# Questions about a nanobody against a DUF6912 family protein

The target is a DUF6912 family protein from Gleimia hominis: MRVFLPITAQELQLSTPPQREYYAPKADATGAADQEIAEYEATMEACLASLELIRDRGDFTRRCVLAVDLPNQGPIQWSDVVAILIDDPHVSSLVNAACQAQTQDAADKAVAALYNHLPLWYDISERERLIYQVGADL

The starting nanobody, numbered sequentially rather than by an antibody scheme: EVQLVESGGGLVQAGGSLGLSCSASGLTVRFNYMGWYRQAPGKQREFVARIGLAGGTTYADTVKGRFTISRDNAKNTVYLQMNSLKPEDTAVYYCSSRSFLLEDYWGQGTLVTVSS

All structures and outcomes here are computed rather than measured, and real binding may differ.

## CDR1 and CDR3 beside the target's Gln104 helix

Does mutating Phe31 to Gly in CDR1 make this nanobody a better or a worse binder?

A worse one, by prediction. Phe31 rests against the target's Val111 and Ala112, and without it the model finds no reliable bound position. Glycine has no side chain, so it probably leaves this hydrophobic patch uncovered. The starting design remains the reference, the best design so far, on which the next step builds.

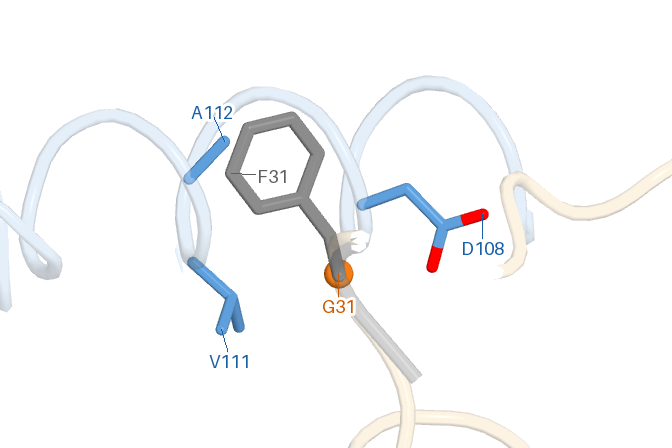
Phe31 to Gly, with the old side chain gray, the new residue orange, and target Asp108, Val111 and Ala112 blue. Dashes in these pictures mark polar contacts in a single prediction; only those that persist from model to model count as bonds in the text.

Should I expect Ser99 to Gln in CDR3 to leave binding intact, or change it?

Expect a large change for the worse. Ser99 hydrogen-bonds to the target's Gln104, whereas the variant cannot be placed with confidence. Glutamine can also form hydrogen bonds, but may be too long for this spot. Ser99 stays.

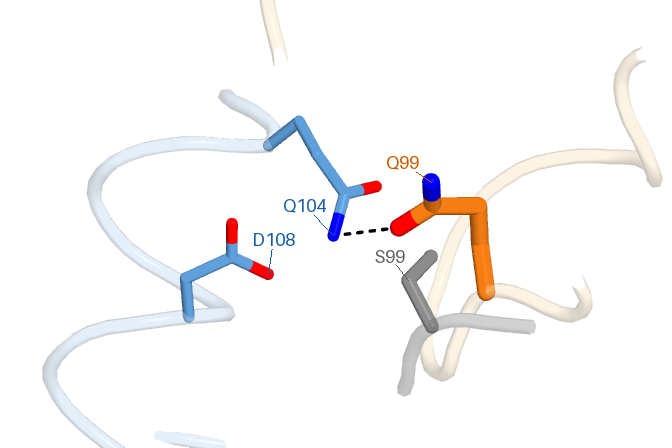
Ser99 to Gln beside target Gln104 and Asp108.

## The three loops across the helical face

Relative to the reference, is a nanobody with Arg30 to Val, Gly52 to Asp and Arg98 to Pro, one mutation per CDR, tighter or looser?

Far looser, the model predicts, and it is set aside. In the reference, Arg30 hydrogen-bonds to target Tyr115, Gly52 grazes target Glu41, and Arg98 forms a salt bridge with target Glu52. The variant yields no convincing complex. Removing positive charges and adding a negative one probably suits this acidic surface poorly, and proline may distort CDR3, but these effects cannot be separated.

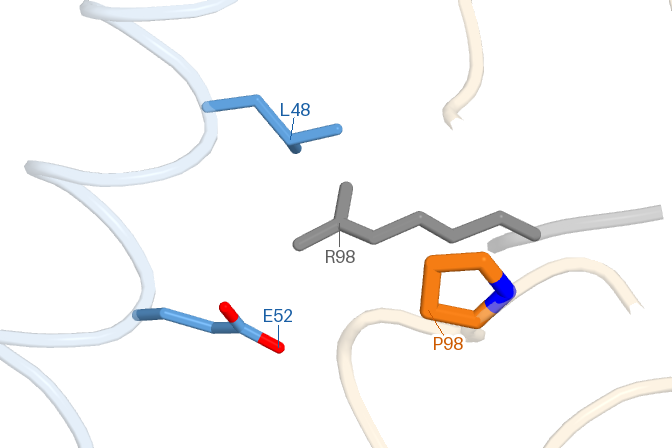
Arg98 to Pro near target Leu48 and Glu52.

Do Phe31 to Tyr in CDR1, Ala54 to Phe in CDR2 and Phe100 to Leu in CDR3 give a better or a worse binder?

A far better predicted binder, which becomes the reference. Tyr31 still covers target Val111 and Ala112 and also reaches Tyr115. Where Ala54 meets target Tyr40 and Glu41, Phe54 spreads over Glu41, Met44, Glu45, Leu48 and Tyr115, with a backbone hydrogen bond to Glu45. Leu100 keeps target Leu48 and Glu52 but gives up the old ring's contacts with Leu51, Ala98, Ala107 and Val111.

The binder's Leu53 gains packing against target Leu48 and backbone hydrogen bonds to Glu45 and Tyr115. Meanwhile, binder Tyr33 lets go of target Glu41 and Leu48, and binder Arg50 loses its salt bridge to Glu45. A better-seated CDR2 plausibly outweighs these losses, though no single mutation can take the credit.

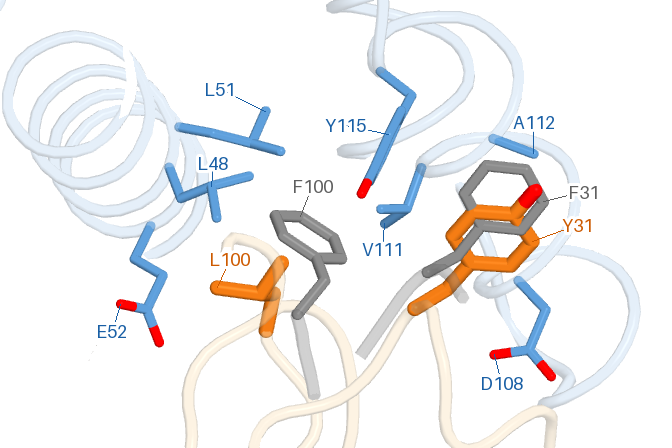
Phe100 to Leu and Phe31 to Tyr among target Leu48, Leu51, Glu52, Val111, Ala112 and Tyr115.

## The leucines of CDR2 and CDR3

Should binding survive Leu100 to Ser and Leu102 to Gln in CDR3 unchanged?

No, it is predicted to become much worse, and neither mutation is kept. Leu100 lies against target Leu48 and Glu52, and Leu102 against target Gln102, Thr103, Gln104 and Ala107. With both made polar, no dependable binding mode emerges, suggesting that this loop needs hydrophobic surface.

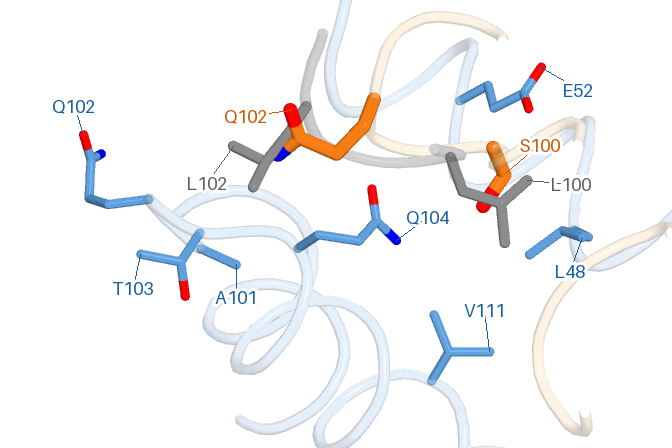
Leu100 to Ser and Leu102 to Gln near target Leu48, Glu52, Gln102, Thr103 and Gln104.

Compared with the reference, does Leu53 to Asn in CDR2 plus Leu102 to Gly in CDR3 bind more tightly or more loosely?

More loosely, as modelled, so the reference stands. Asn53 preserves the backbone hydrogen bonds to target Glu45 and Tyr115 and the contact with Leu48, but Gly102 loses the leucine's hold on the target. Binder Phe54 and Leu100 also leave target Leu48, and binder Leu101 loses its backbone bond to Arg55. New contacts from the binder's Tyr31, Tyr33 and Arg50 apparently do not compensate.

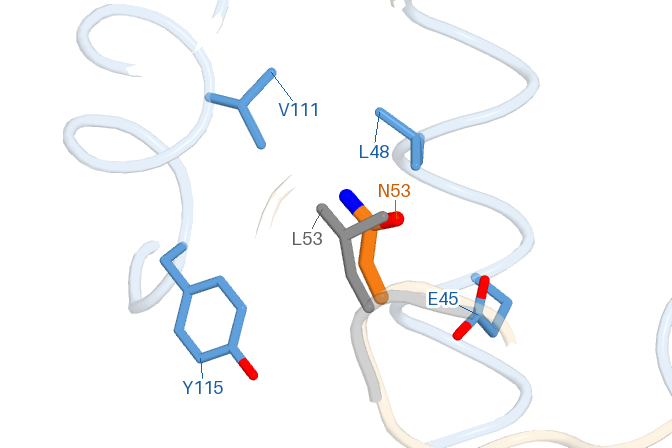
Leu53 to Asn with target Glu45, Leu48, Val111 and Tyr115.

Is the binder better or worse with Leu100 to Pro and Leu101 to Phe in CDR3?

Worse, according to the prediction, and both leucines stay. Pro100 only brushes target Glu52, Arg55 and Val111, where leucine packs against Leu48 and Glu52. Phe101 retains its predecessor's contacts with target Leu51, Arg55, Ala98 and Ala107 and adds Val111. At target Asp108, binder Tyr31 gains packing while Thr28 loses a hydrogen bond. Poorer packing at position 100 could explain the decline, but this step does not isolate it.

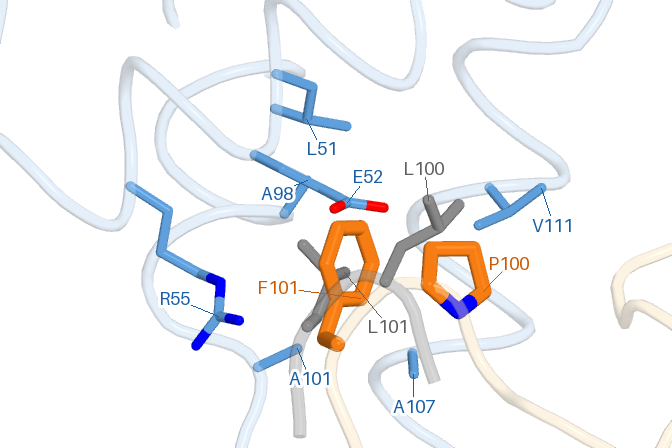
Leu100 to Pro and Leu101 to Phe near target Leu51, Glu52, Arg55, Ala98, Ala107 and Val111.

Should I expect the binder's Leu53 to Asn, on its own, to leave binding intact?

No, predicted binding is far worse, and Leu53 remains. Asparagine still touches target Leu48 and bonds to Glu45, while its hydrogen bond to Tyr115 shifts from backbone to side chain. Binder Arg30, Tyr31 and Ser99 even gain contacts. Burying a polar amide may be costly, but the contacts explain neither the size of the drop nor why it is milder alongside Leu102 to Gly.

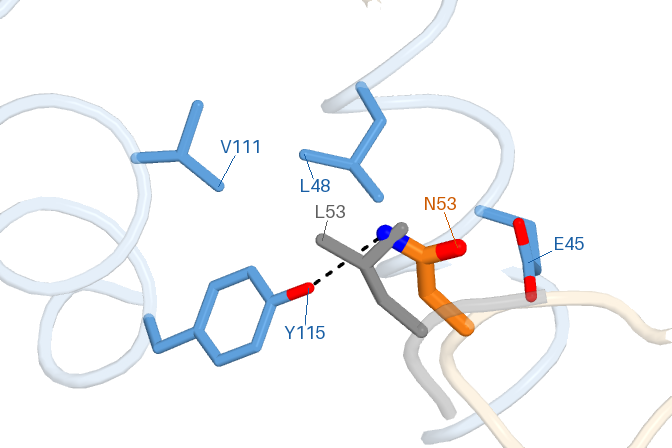
Leu53 to Asn beside target Glu45, Leu48, Val111 and Tyr115.

## Around the target's Gln104, Asp108 and Glu45

Is the variant with Asn32 to Thr in CDR1 and Ser99 to Arg in CDR3 tighter or looser than the reference?

Much looser in the model, so it is dropped. Asn32 hydrogen-bonds to target Gln104 and Asp108, and Ser99 now lightly touches Gln104. The variant has no trustworthy placement. Threonine may fail to reproduce the amide's bonds, and arginine, like glutamine earlier, may crowd position 99.

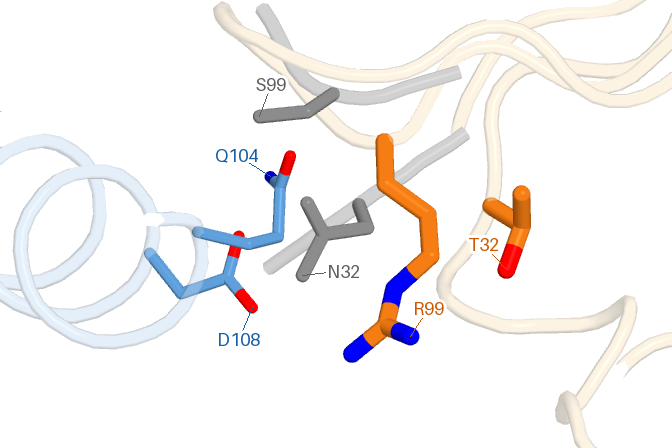
Asn32 to Thr and Ser99 to Arg facing target Gln104 and Asp108.

Does Gly56 to Ser in CDR2 make a better or a worse binder?

Neither; predicted binding stays comparable, and the reference is unchanged. Gly56 has no lasting contact with the target, whereas serine packs against and hydrogen-bonds to its Glu45. The new bond may merely replace one with water.

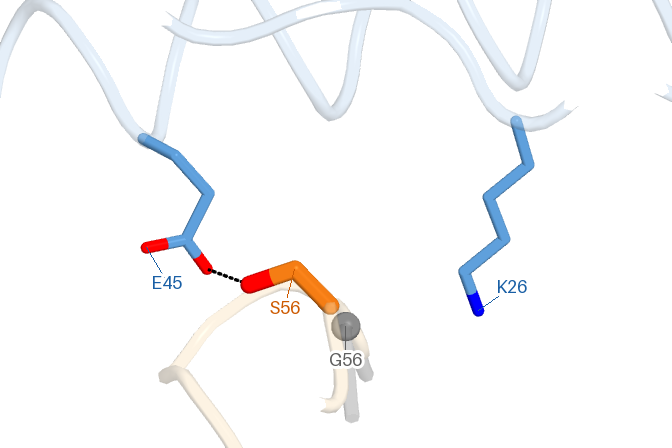
Gly56 to Ser near target Lys26 and Glu45.

Will Asn32 to Lys in CDR1, Phe54 to Leu in CDR2 and Tyr105 to Met in CDR3 preserve binding or change it?

They are predicted to change it greatly for the worse, and none carries forward. The reference has Asn32 bonded to target Gln104 and Asp108, Phe54 packed broadly around target Met44, and Tyr105 skimming target Gln104. The model cannot settle on a complex for the variant. Losing the amide or the Phe54 ring seems the likeliest cause.

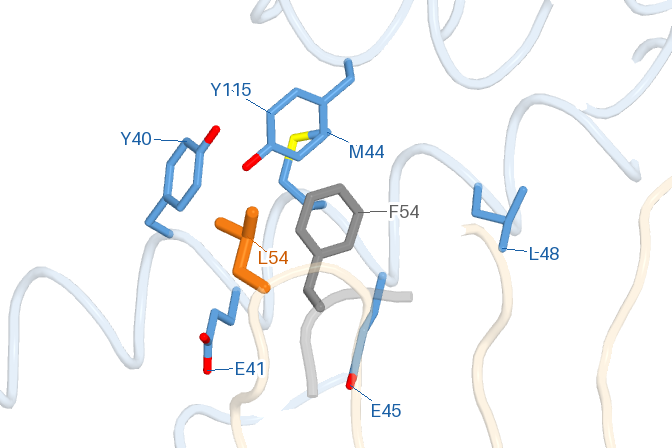
Phe54 to Leu among target Tyr40, Glu41, Met44, Glu45, Leu48 and Tyr115.

## CDR1 and CDR2 between the target's glutamates and Tyr115

Relative to the reference, is the CDR1 variant Tyr33 to Lys a tighter or a looser binder?

Tighter, by prediction, and it becomes the reference. Tyr33 hydrogen-bonds to target Glu45, while lysine lies along Leu48 and forms a salt bridge with Glu52. Binder Arg98 gives up that glutamate, and Phe54 and Leu100 lose contact with target Leu48. In return, binder Tyr31 meets target Asp108, Arg50 pairs with target Glu21, and Ser99 bonds to target Gln104. Lysine's hydrocarbon stem and charged tip seem well matched to a leucine beside a glutamate.

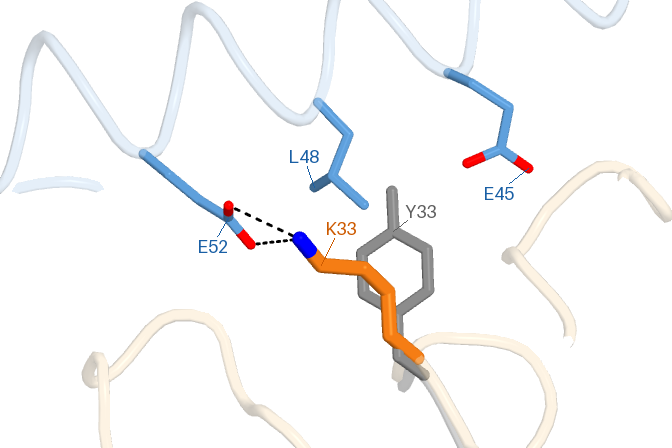
Tyr33 to Lys with target Glu45, Leu48 and Glu52.

Do Gly52 to Leu and Gly56 to Ser in CDR2 turn this into a better or a worse binder?

A better one, as computed, and both join the reference. Each glycine only grazes target Glu45; both replacements pack against it, and Ser56 adds a backbone hydrogen bond. This closer fit may outweigh the loss of binder Thr28, Lys33 and Arg50 contacts with target Asp108, Leu48 and Glu21, respectively. Ser56 alone makes little difference on an earlier reference, which hints at a role for Leu52 or the combination.

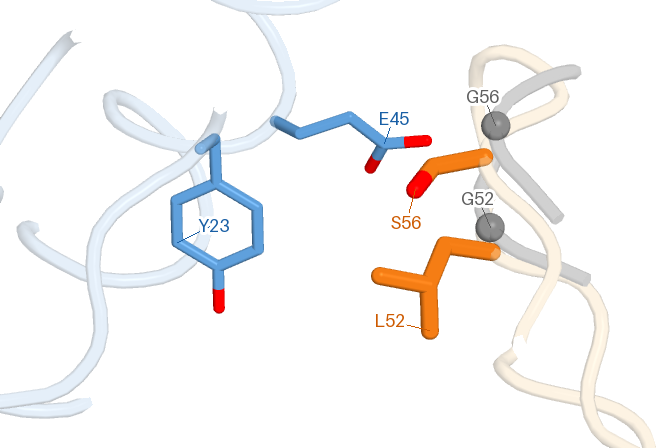
Gly52 to Leu and Gly56 to Ser beside target Tyr23 and Glu45.

Should I expect Tyr31 to Arg and Asn32 to Tyr in CDR1, with Tyr105 to Trp in CDR3, to alter binding?

Yes, expect it to be far worse; the reference holds. Tyr31 covers target Val111, Ala112 and Tyr115, Asn32 bonds to target Gln104 and Asp108, and Tyr105 just reaches that glutamine. No credible bound arrangement remains after the mutations. A charge on the hydrophobic patch or a bulky ring in the polar site could each be responsible.

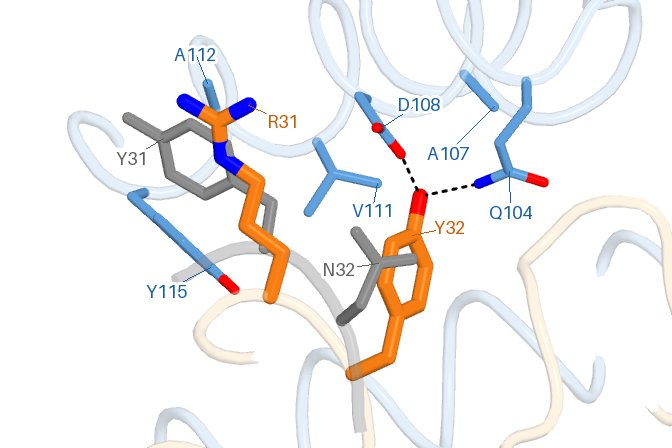
Tyr31 to Arg and Asn32 to Tyr near target Gln104, Asp108, Val111, Ala112 and Tyr115.

Does Leu53 to Pro in CDR2 bind more tightly or more loosely than the reference?

More loosely, the prediction says, so leucine stays. Proline keeps the packing against target Leu48 and the backbone bond to Tyr115, and binder Thr28, Arg50 and Leu100 gain contacts. The contacts therefore do not explain the result, though proline may strain the loop or fill the space less well.

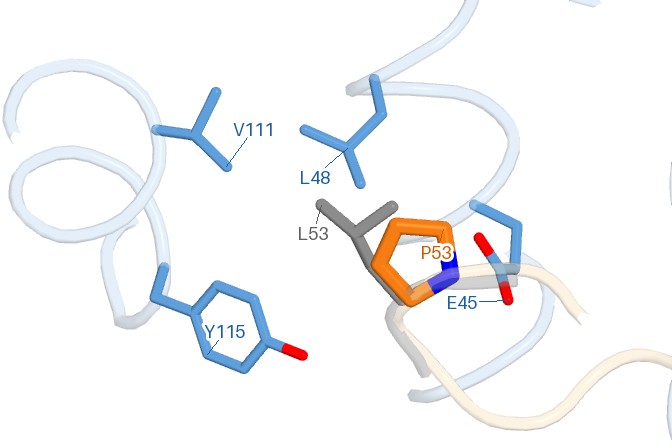
Leu53 to Pro with target Glu45, Leu48, Val111 and Tyr115.

## The whole interface

The best design carries Phe31 to Tyr, Tyr33 to Lys, Gly52 to Leu, Ala54 to Phe, Gly56 to Ser and Phe100 to Leu. It is predicted to bind far better than the starting nanobody, with a confidently modelled interface.

Its sequence is: EVQLVESGGGLVQAGGSLGLSCSASGLTVRYNKMGWYRQAPGKQREFVARILLFGSTTYADTVKGRFTISRDNAKNTVYLQMNSLKPEDTAVYYCSSRSLLLEDYWGQGTLVTVSS

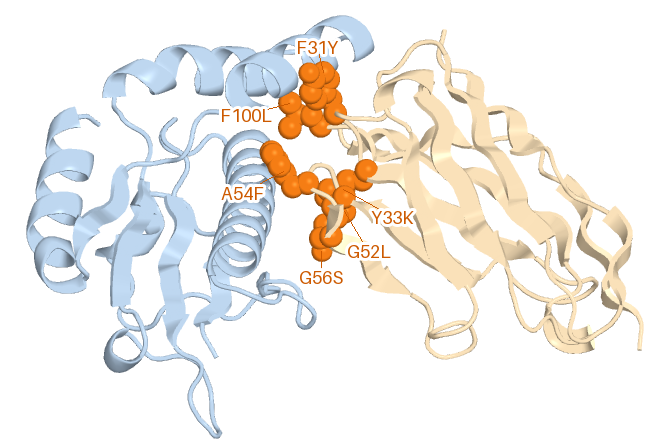
The final complex, with the target pale blue, the binder pale orange and side chains that differ from the start as orange spheres.

What does this target want from a binder?

In CDR1, the predictions favor an aromatic residue at 31 over target Val111, Ala112 and Tyr115, and lysine at 33 for target Glu52. Asn32, bonded to target Gln104 and Asp108, also looks valuable, though it is only ever changed alongside other residues.

In CDR2, they favor Leu53 against target Leu48, with Leu52, Phe54 and Ser56 gathered around target Glu45, which the loop's backbone hydrogen-bonds. In CDR3, they favor a small serine at 99 beside target Gln104, followed by leucines. In the final model, Leu100 sits among target Leu51, Arg55, Ala98 and Val111, while Leu101 meets target Ala101 through Thr103 and Ala107.

The predictions disfavor glycine at binder position 31, asparagine or proline at 53, and long side chains at 99. Combined mutations also caution against making the CDR3 leucines polar, putting proline in that loop, or making the binder more negative opposite this acidic face.